An exposed β-strand poses a particular chemical problem: its backbone needs hydrogen-bond partners in exact register, while its polar side chains must be compensated for any water they lose. On urease subunit gamma, a nanobody meets such a strand beside a group of helices. The structures and binding outcomes below are all predictions, with no measured affinities behind them.

Target: MQLTPHEQERLLIHVAADVAEKRRARGVKLNHPEVVALITAHILEGARDGRSVGELMSSGRKLIQRDEVMEGIPEMIHDVQVEATFPDGTKLVTVHEPII

Starting nanobody: EVQLVESGGGLVQPGGSLRLSCAASGFEFDDYYMYWVRQAPGKGLEWVATISKDGSHKYYVDSVKGRFTISRDNAKKSLYLQMNSLRAEDTAVYYCARDFFLPGVIVILAEFLVYRGQGTLVTVSS

Computed backbone of the complex, before any changes:
């Protein structure tokens, strides 16, 4: 079975998020790509589940705590924007200042 | 080397129009979502608009919806922002930018954009 380019890109996001979550569970401080992968996967799955844009913007800010990431990461990331497909269409979800 | 060069800024009266352009080189332009951000004097970066690889999906910050139109010409490796009904609060340096991680995922960094041009100044003043 051949995956479309879109399906390949989404698969890579989920693999990266799985690796990041395993590292977080072991107590490893997350780096920049790991944080972005976790937030992105959360939004993509929530959209597939039919959660609202507003709900995902809020929950995305609760996903990762400051003590779970390397020093400097919270201040580095201003916004993470993800194009996600909801039951009613494709929308852009913006998580502002995802790590407090 | 990735290069993005913005142009088309200037001084315009409220209610006026400007068209910004961004010339891209050094990467496969068609493979990337592109976006515009702006920085008002003394303020942080603000996302303005995003366009998908083939131009089929366009997204705007609420404050510019209905006034601004993002577009791209993949044959010319160019990104555009048509700005109509300009207001004083639109005064900013406008940057074009390329996505950084994966298609459809954009990370706006507090201190700079990873792949952006030098910017073009838009001043809206009576």
């Amino acid at each position: 079975m051949q995956l479309t380019p879109h399906e390949q890109e989404r698969l890579l996001i989920h693999v990266a998020a799985d690796v990041a979550e395993k590292r977080r569970a072991r107590g490893v401080k997350l780096n920049h790509p790991e944080v972005v992968a976790l937030i992105t996967a959360h939004i993509l799955e929530g959209a597939r589940d039919g959660r609202s844009v507003g709900e995902l913007m809020s929950s995305g800010r609760k996903l990762i705590q400051r003590d779970e990431v390397m020093e400097g990461i919270p201040e580095m990331i201003h916004d993470v924007q993800v194009e996600a497909t909801f039951p009613d269409g494709t929308k852009l979800v913006t998580v502002h200042e995802p790590i407090i | 080397e990735v290069q993005l060069v913005e142009s088309g800024g200037g001084l315009v009266q409220p209610g006026g129009s400007l068209r910004l352009s961004c010339a891209a080189s050094g990467f496969e332009f068609d493979d990337y979502y592109m976006y515009w951000v702006r920085q008002a004097p003394g303020k942080g970066l603000e996302w303005v608009a995003t366009i998908s690889k083939d131009g089929s999906h366009k997204y705007y910050v609420d404050s510019v919806k209905g006034r601004f139109t993002i577009s791209r010409d993949n044959a010319k490796k160019s990104l555009y922002l048509q700005m109509n009904s300009l207001r004083a609060e639109d005064t900013a340096v406008y940057y074009c930018a390329r996505d950084f991680f994966l298609p459809g995922v954009i990370v706006i960094l507090a201190e700079f954009l990873v792949y952006r041009g030098q910017g073009t100044l838009v001043t809206v003043s009576s």

Numbering is sequential along each chain, not by an antibody scheme, and residues belong to the nanobody unless labeled as the target's. Each mutant is built on and compared with the reference, the best design so far.

Y33E changes a CDR1 tyrosine that lies against target E83 and hydrogen-bonds to it. The change appears highly detrimental to predicted binding. No reliable binding mode emerges, plausibly because a carboxylate now faces another carboxylate.

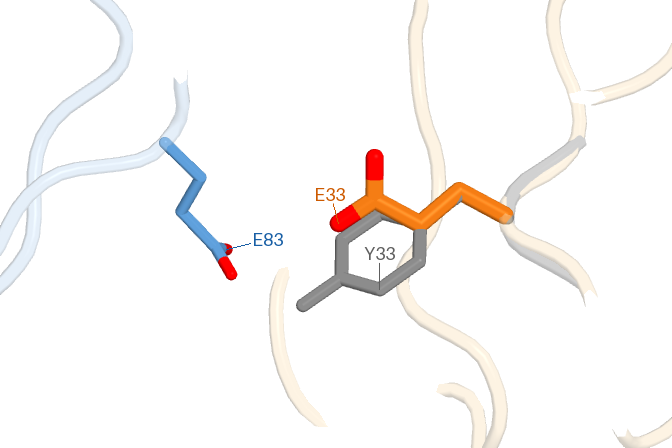
Y33E is overlaid on the reference pose near target E83, with the old side chain gray, the new one orange and the target blue. These views use one predicted model apiece and draw its polar contacts as dashes; the text goes by what most predictions agree on, which may be fewer bonds.

V105A/L109G shortens CDR3 side chains: V105 touches target T40, and L109 touches target H32 and M76. When the pair is modeled, the complex is essentially unaffected, and the reference stays. A105 still reaches target T40, G109 grazes target M76 and H78, and V107 gains target I77, perhaps offsetting the lost packing.

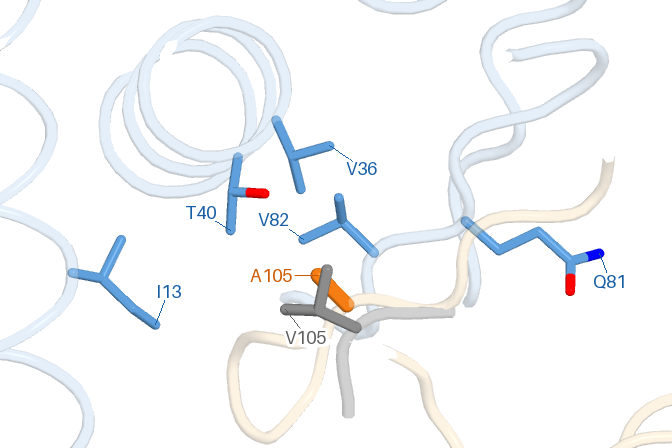
V105A is shown among target I13, V36, T40, Q81 and V82.

Consider I106F/L109S. I106 pairs its backbone with target Q81, while L109 rests on target H32 and M76. The combination helps predicted binding and becomes the reference. F106 keeps the pairing and adds packing against target Q81; S109 touches target M76 and hydrogen-bonds to its backbone. Either addition could explain the gain.

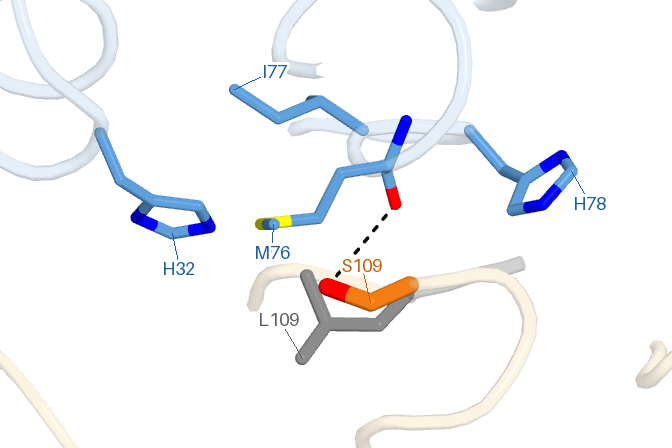
L109S is shown with target H32, M76, I77 and H78.

Y33F/L102E removes the hydroxyl bonded to target E83 and replaces a CDR3 leucine touching target I13. Note that this is expected to weaken the complex greatly. The nanobody cannot be placed with confidence. A lost hydrogen bond, a charge beside a hydrophobic surface, or both may be responsible.

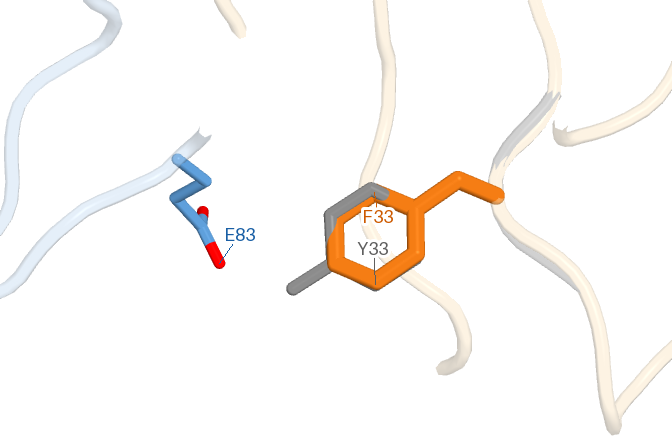
Y33F is overlaid on the reference pose beside target E83.

F101P/I108H alters CDR3, where F101 touches target V36, and I108 pairs with the backbone of target H78 and D79 while resting against the latter. The pair appears highly detrimental to computed binding. H108 keeps these contacts, adding packing with target H78 and a hydrogen bond to target D79, but P101 has no lasting partner. Proline may distort the loop, though its effect is not isolated.

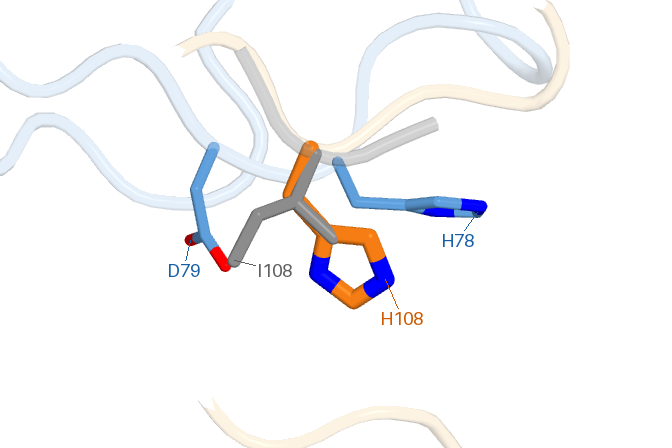
I108H is shown with target H78 and D79.

In Y59R/L102I, the original CDR2 tyrosine hydrogen-bonds to target E83 and covers target E83, K91 and L92; the leucine meets target I13. When this mutant is modeled, the complex is severely destabilized. Its geometry is uncertain. Arginine may substitute poorly for the ring despite its complementary charge, or β-branching may disturb CDR3.

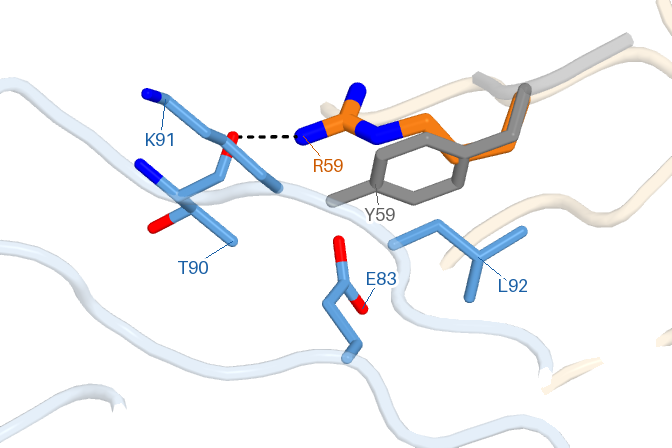
Y59R is shown with target E83, T90, K91 and L92.

Let's turn to Y33K/H57Y. Y33 bonds to target E83, and H57 in CDR2 leans on target T90. The pair hurts predicted binding badly. K33 forms a salt bridge with target E83 and A110 gains packing with target M76, but Y57 only skims target E83 and T90. Forming a salt bridge evidently does not guarantee a better design.

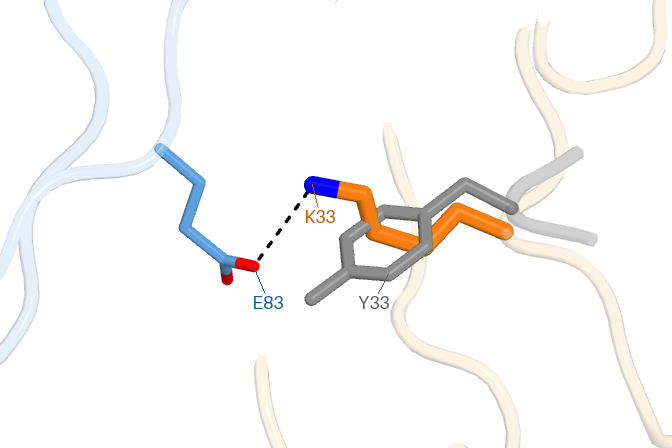
Y33K is shown beside target E83.

F106K/A110R puts positive charges into CDR3, where F106 pairs with and covers target Q81, and A110 pairs with the backbone of target M76. These changes are expected to weaken the complex greatly. No dependable arrangement results, so contacts cannot identify the cause.

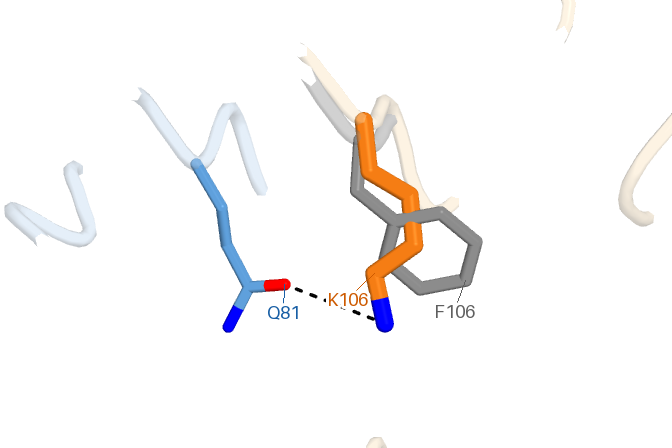
F106K is shown beside target Q81.

G104E adds a side chain to the CDR3 glycine whose backbone pairs with target E83. It appears detrimental to predicted binding. E104 retains the pairing, touches target E83 and hydrogen-bonds to target H6, but lies near target E9. Repulsion probably outweighs the added contacts.

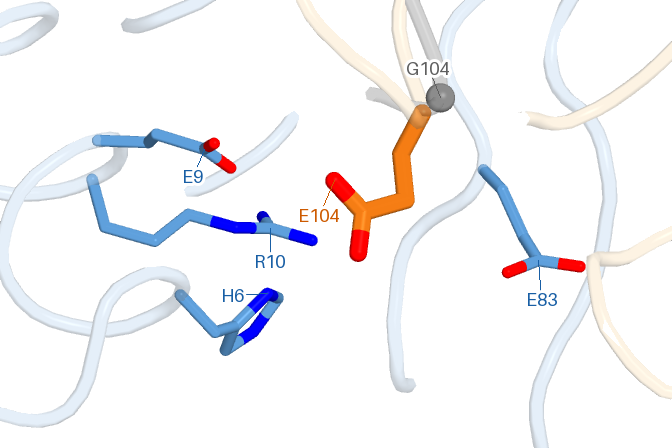
G104E is shown among target H6, E9, R10 and E83.

K53Y/F106I replaces a CDR2 lysine that only brushes target E9 and the phenylalanine lying on target Q81. In the model, the complex is strongly destabilized. Y53 finds no steady partner, while I106 retains both pairing and packing. Lost charge attraction or lost aromatic surface may matter, but the contacts hardly explain so large an effect.

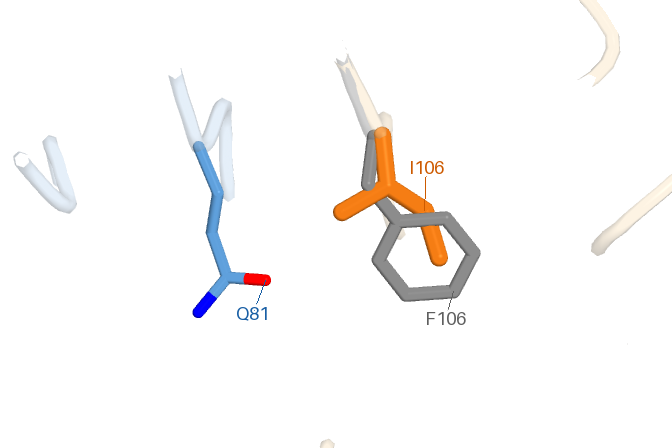
F106I is shown beside target Q81.

Take A110D, at an alanine whose only contact is a backbone hydrogen bond with target M76. It helps predicted binding and joins the reference. D110 keeps that bond, packs against target M76 and H78, and hydrogen-bonds to the histidine. Neighboring S109 gains a hydrogen bond to target H32 and packing with target H32 and I77. The carboxylate probably suits the imidazole and steadies this end of the loop.

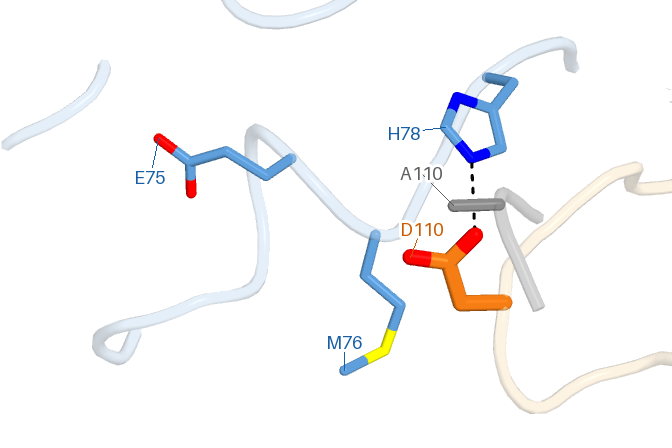
A110D is shown with target E75, M76 and H78.

Y59L changes only the tyrosine that bonds to target E83 and also spans target K91 and L92. Note that it is expected to weaken the complex sharply. No trustworthy placement remains, suggesting that hydrophobicity alone cannot replace the ring and its hydroxyl.

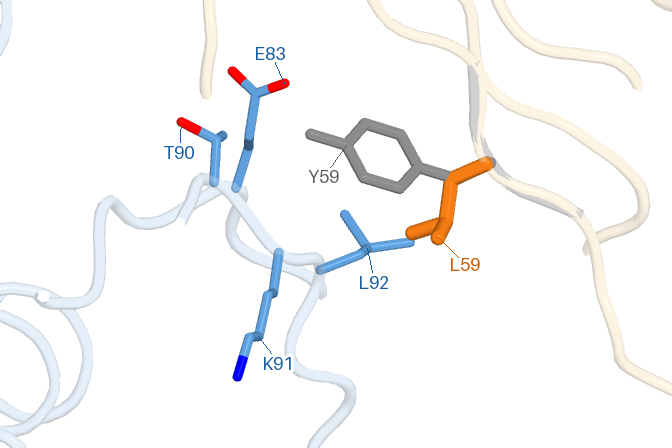
Y59L is overlaid on the reference pose near target E83, T90, K91 and L92.

H57R/P103L replaces the histidine against target T90 and a CDR3 proline against target E9. The pair appears beneficial to predicted binding and is carried forward. R57 retains target T90 and forms a salt bridge with target E83. L103 spreads across target H6, E9 and R10, and the backbones of L102 and L103 hydrogen-bond to target E9. F101 shifts from target V36 to target E9, L102 moves from target I13 to target P5, and K53 loses a salt bridge with target E9. The new charge pair, the reseated loop or both may account for the gain.

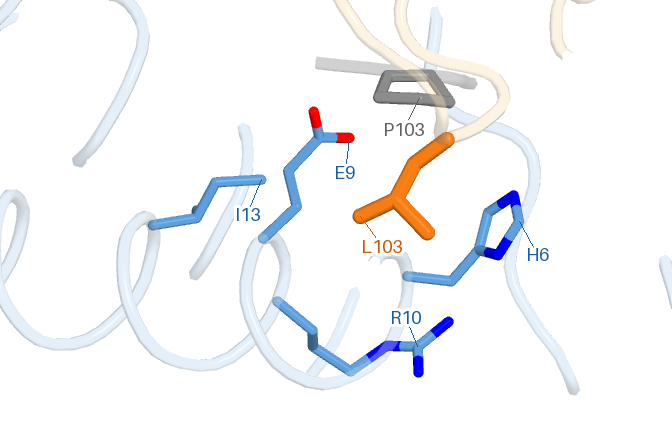
P103L is shown with target H6, E9, R10 and I13.

V105Q alters the valine nestled against target T40 and V82. When it is modeled, the complex is greatly destabilized. Q105 makes only glancing contacts, F101 and L102 shift, and T50 loses its hydrogen bond to target Q81. Since alanine is tolerated here alongside L109G, the site probably prefers a small nonpolar group.

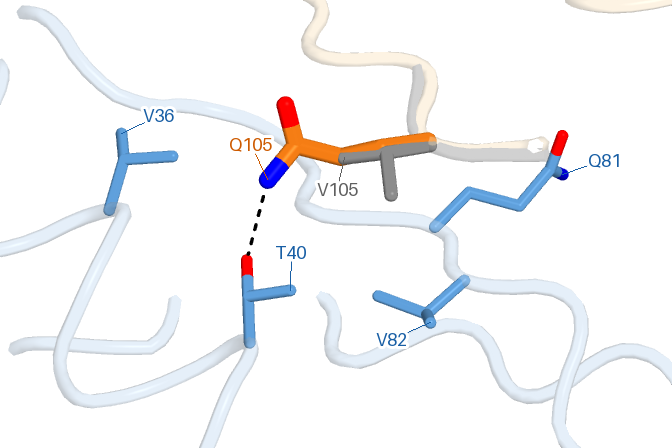
V105Q is shown among target V36, T40, Q81 and V82.

Now consider D31N/T50L. D31 in CDR1 has no persistent target contact, whereas T50 in CDR2 hydrogen-bonds to target Q81. The pair hurts predicted binding severely. N31 remains unengaged, and L50 trades the bond for packing against target L92. F106 gains packing with target Q81, while L102 leaves target P5. The lost hydrogen bond is a likely cause, though untested alone.

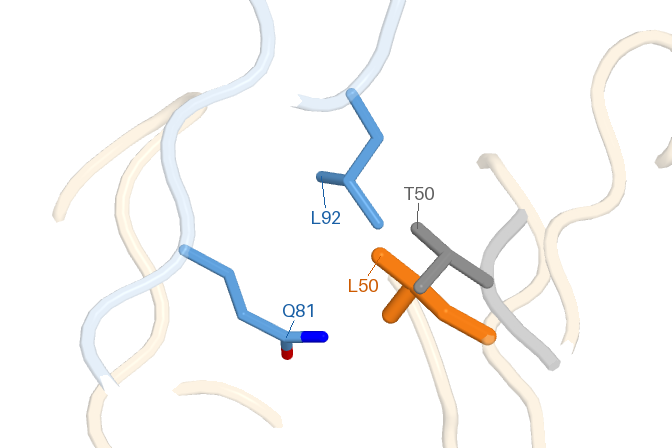
T50L is shown with target Q81 and L92.

F106Y adds a hydroxyl to a residue whose backbone pairs with target Q81. It is expected to weaken the complex greatly. The pairing survives, but F101 loses target E9, and L102 loses target P5 and its bond to target E9. The loop may shift, although the local contacts do not show why.

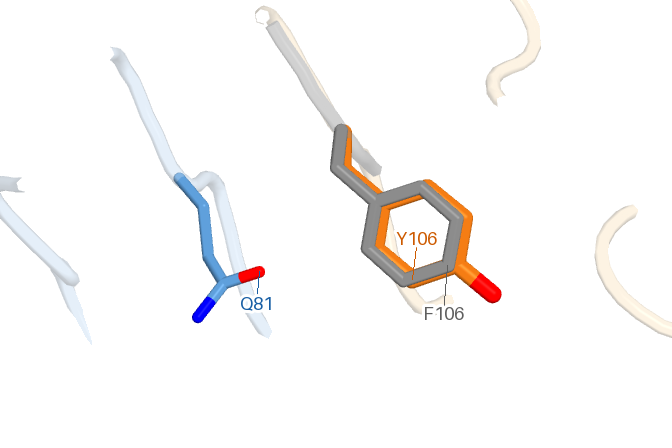
F106Y is shown beside target Q81.

The best design overall carries H57R/P103L/I106F/L109S/A110D. Its interface is confidently modeled, and it is predicted to bind far better than the start.

Final nanobody: EVQLVESGGGLVQPGGSLRLSCAASGFEFDDYYMYWVRQAPGKGLEWVATISKDGSRKYYVDSVKGRFTISRDNAKKSLYLQMNSLRAEDTAVYYCARDFFLLGVFVISDEFLVYRGQGTLVTVSS

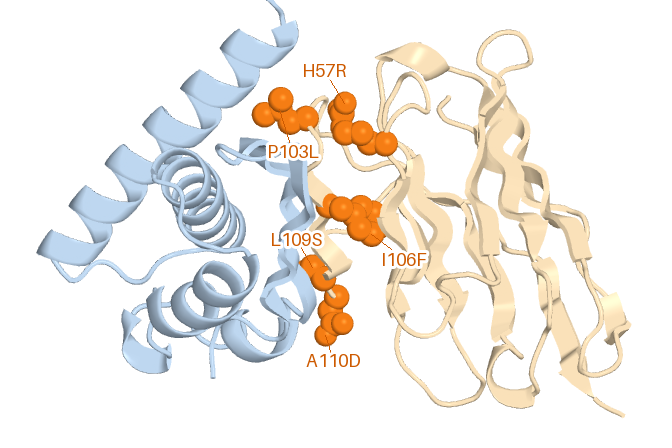
The whole complex shows the target in pale blue and the nanobody in pale orange, with side chains that differ from the start as orange spheres.

The predictions favor a CDR3 that pairs its backbone with the target from M76 to E83, using positions 104, 106, 108 and 110. Along it they prefer glycine at 104, a small nonpolar residue at 105, phenylalanine at 106, and aspartate at 110 facing target H78. Target E83 is best surrounded by Y33 and Y59, with T50 bonding to target Q81. R57 beside target E83, L103 against the target helix and S109 near target H32 and M76 are also favored, though each arrives with a partner change. The models argue against acids near target E9 or E83, replacing either tyrosine, a long polar side chain at 105, and a hydroxyl on the ring at 106.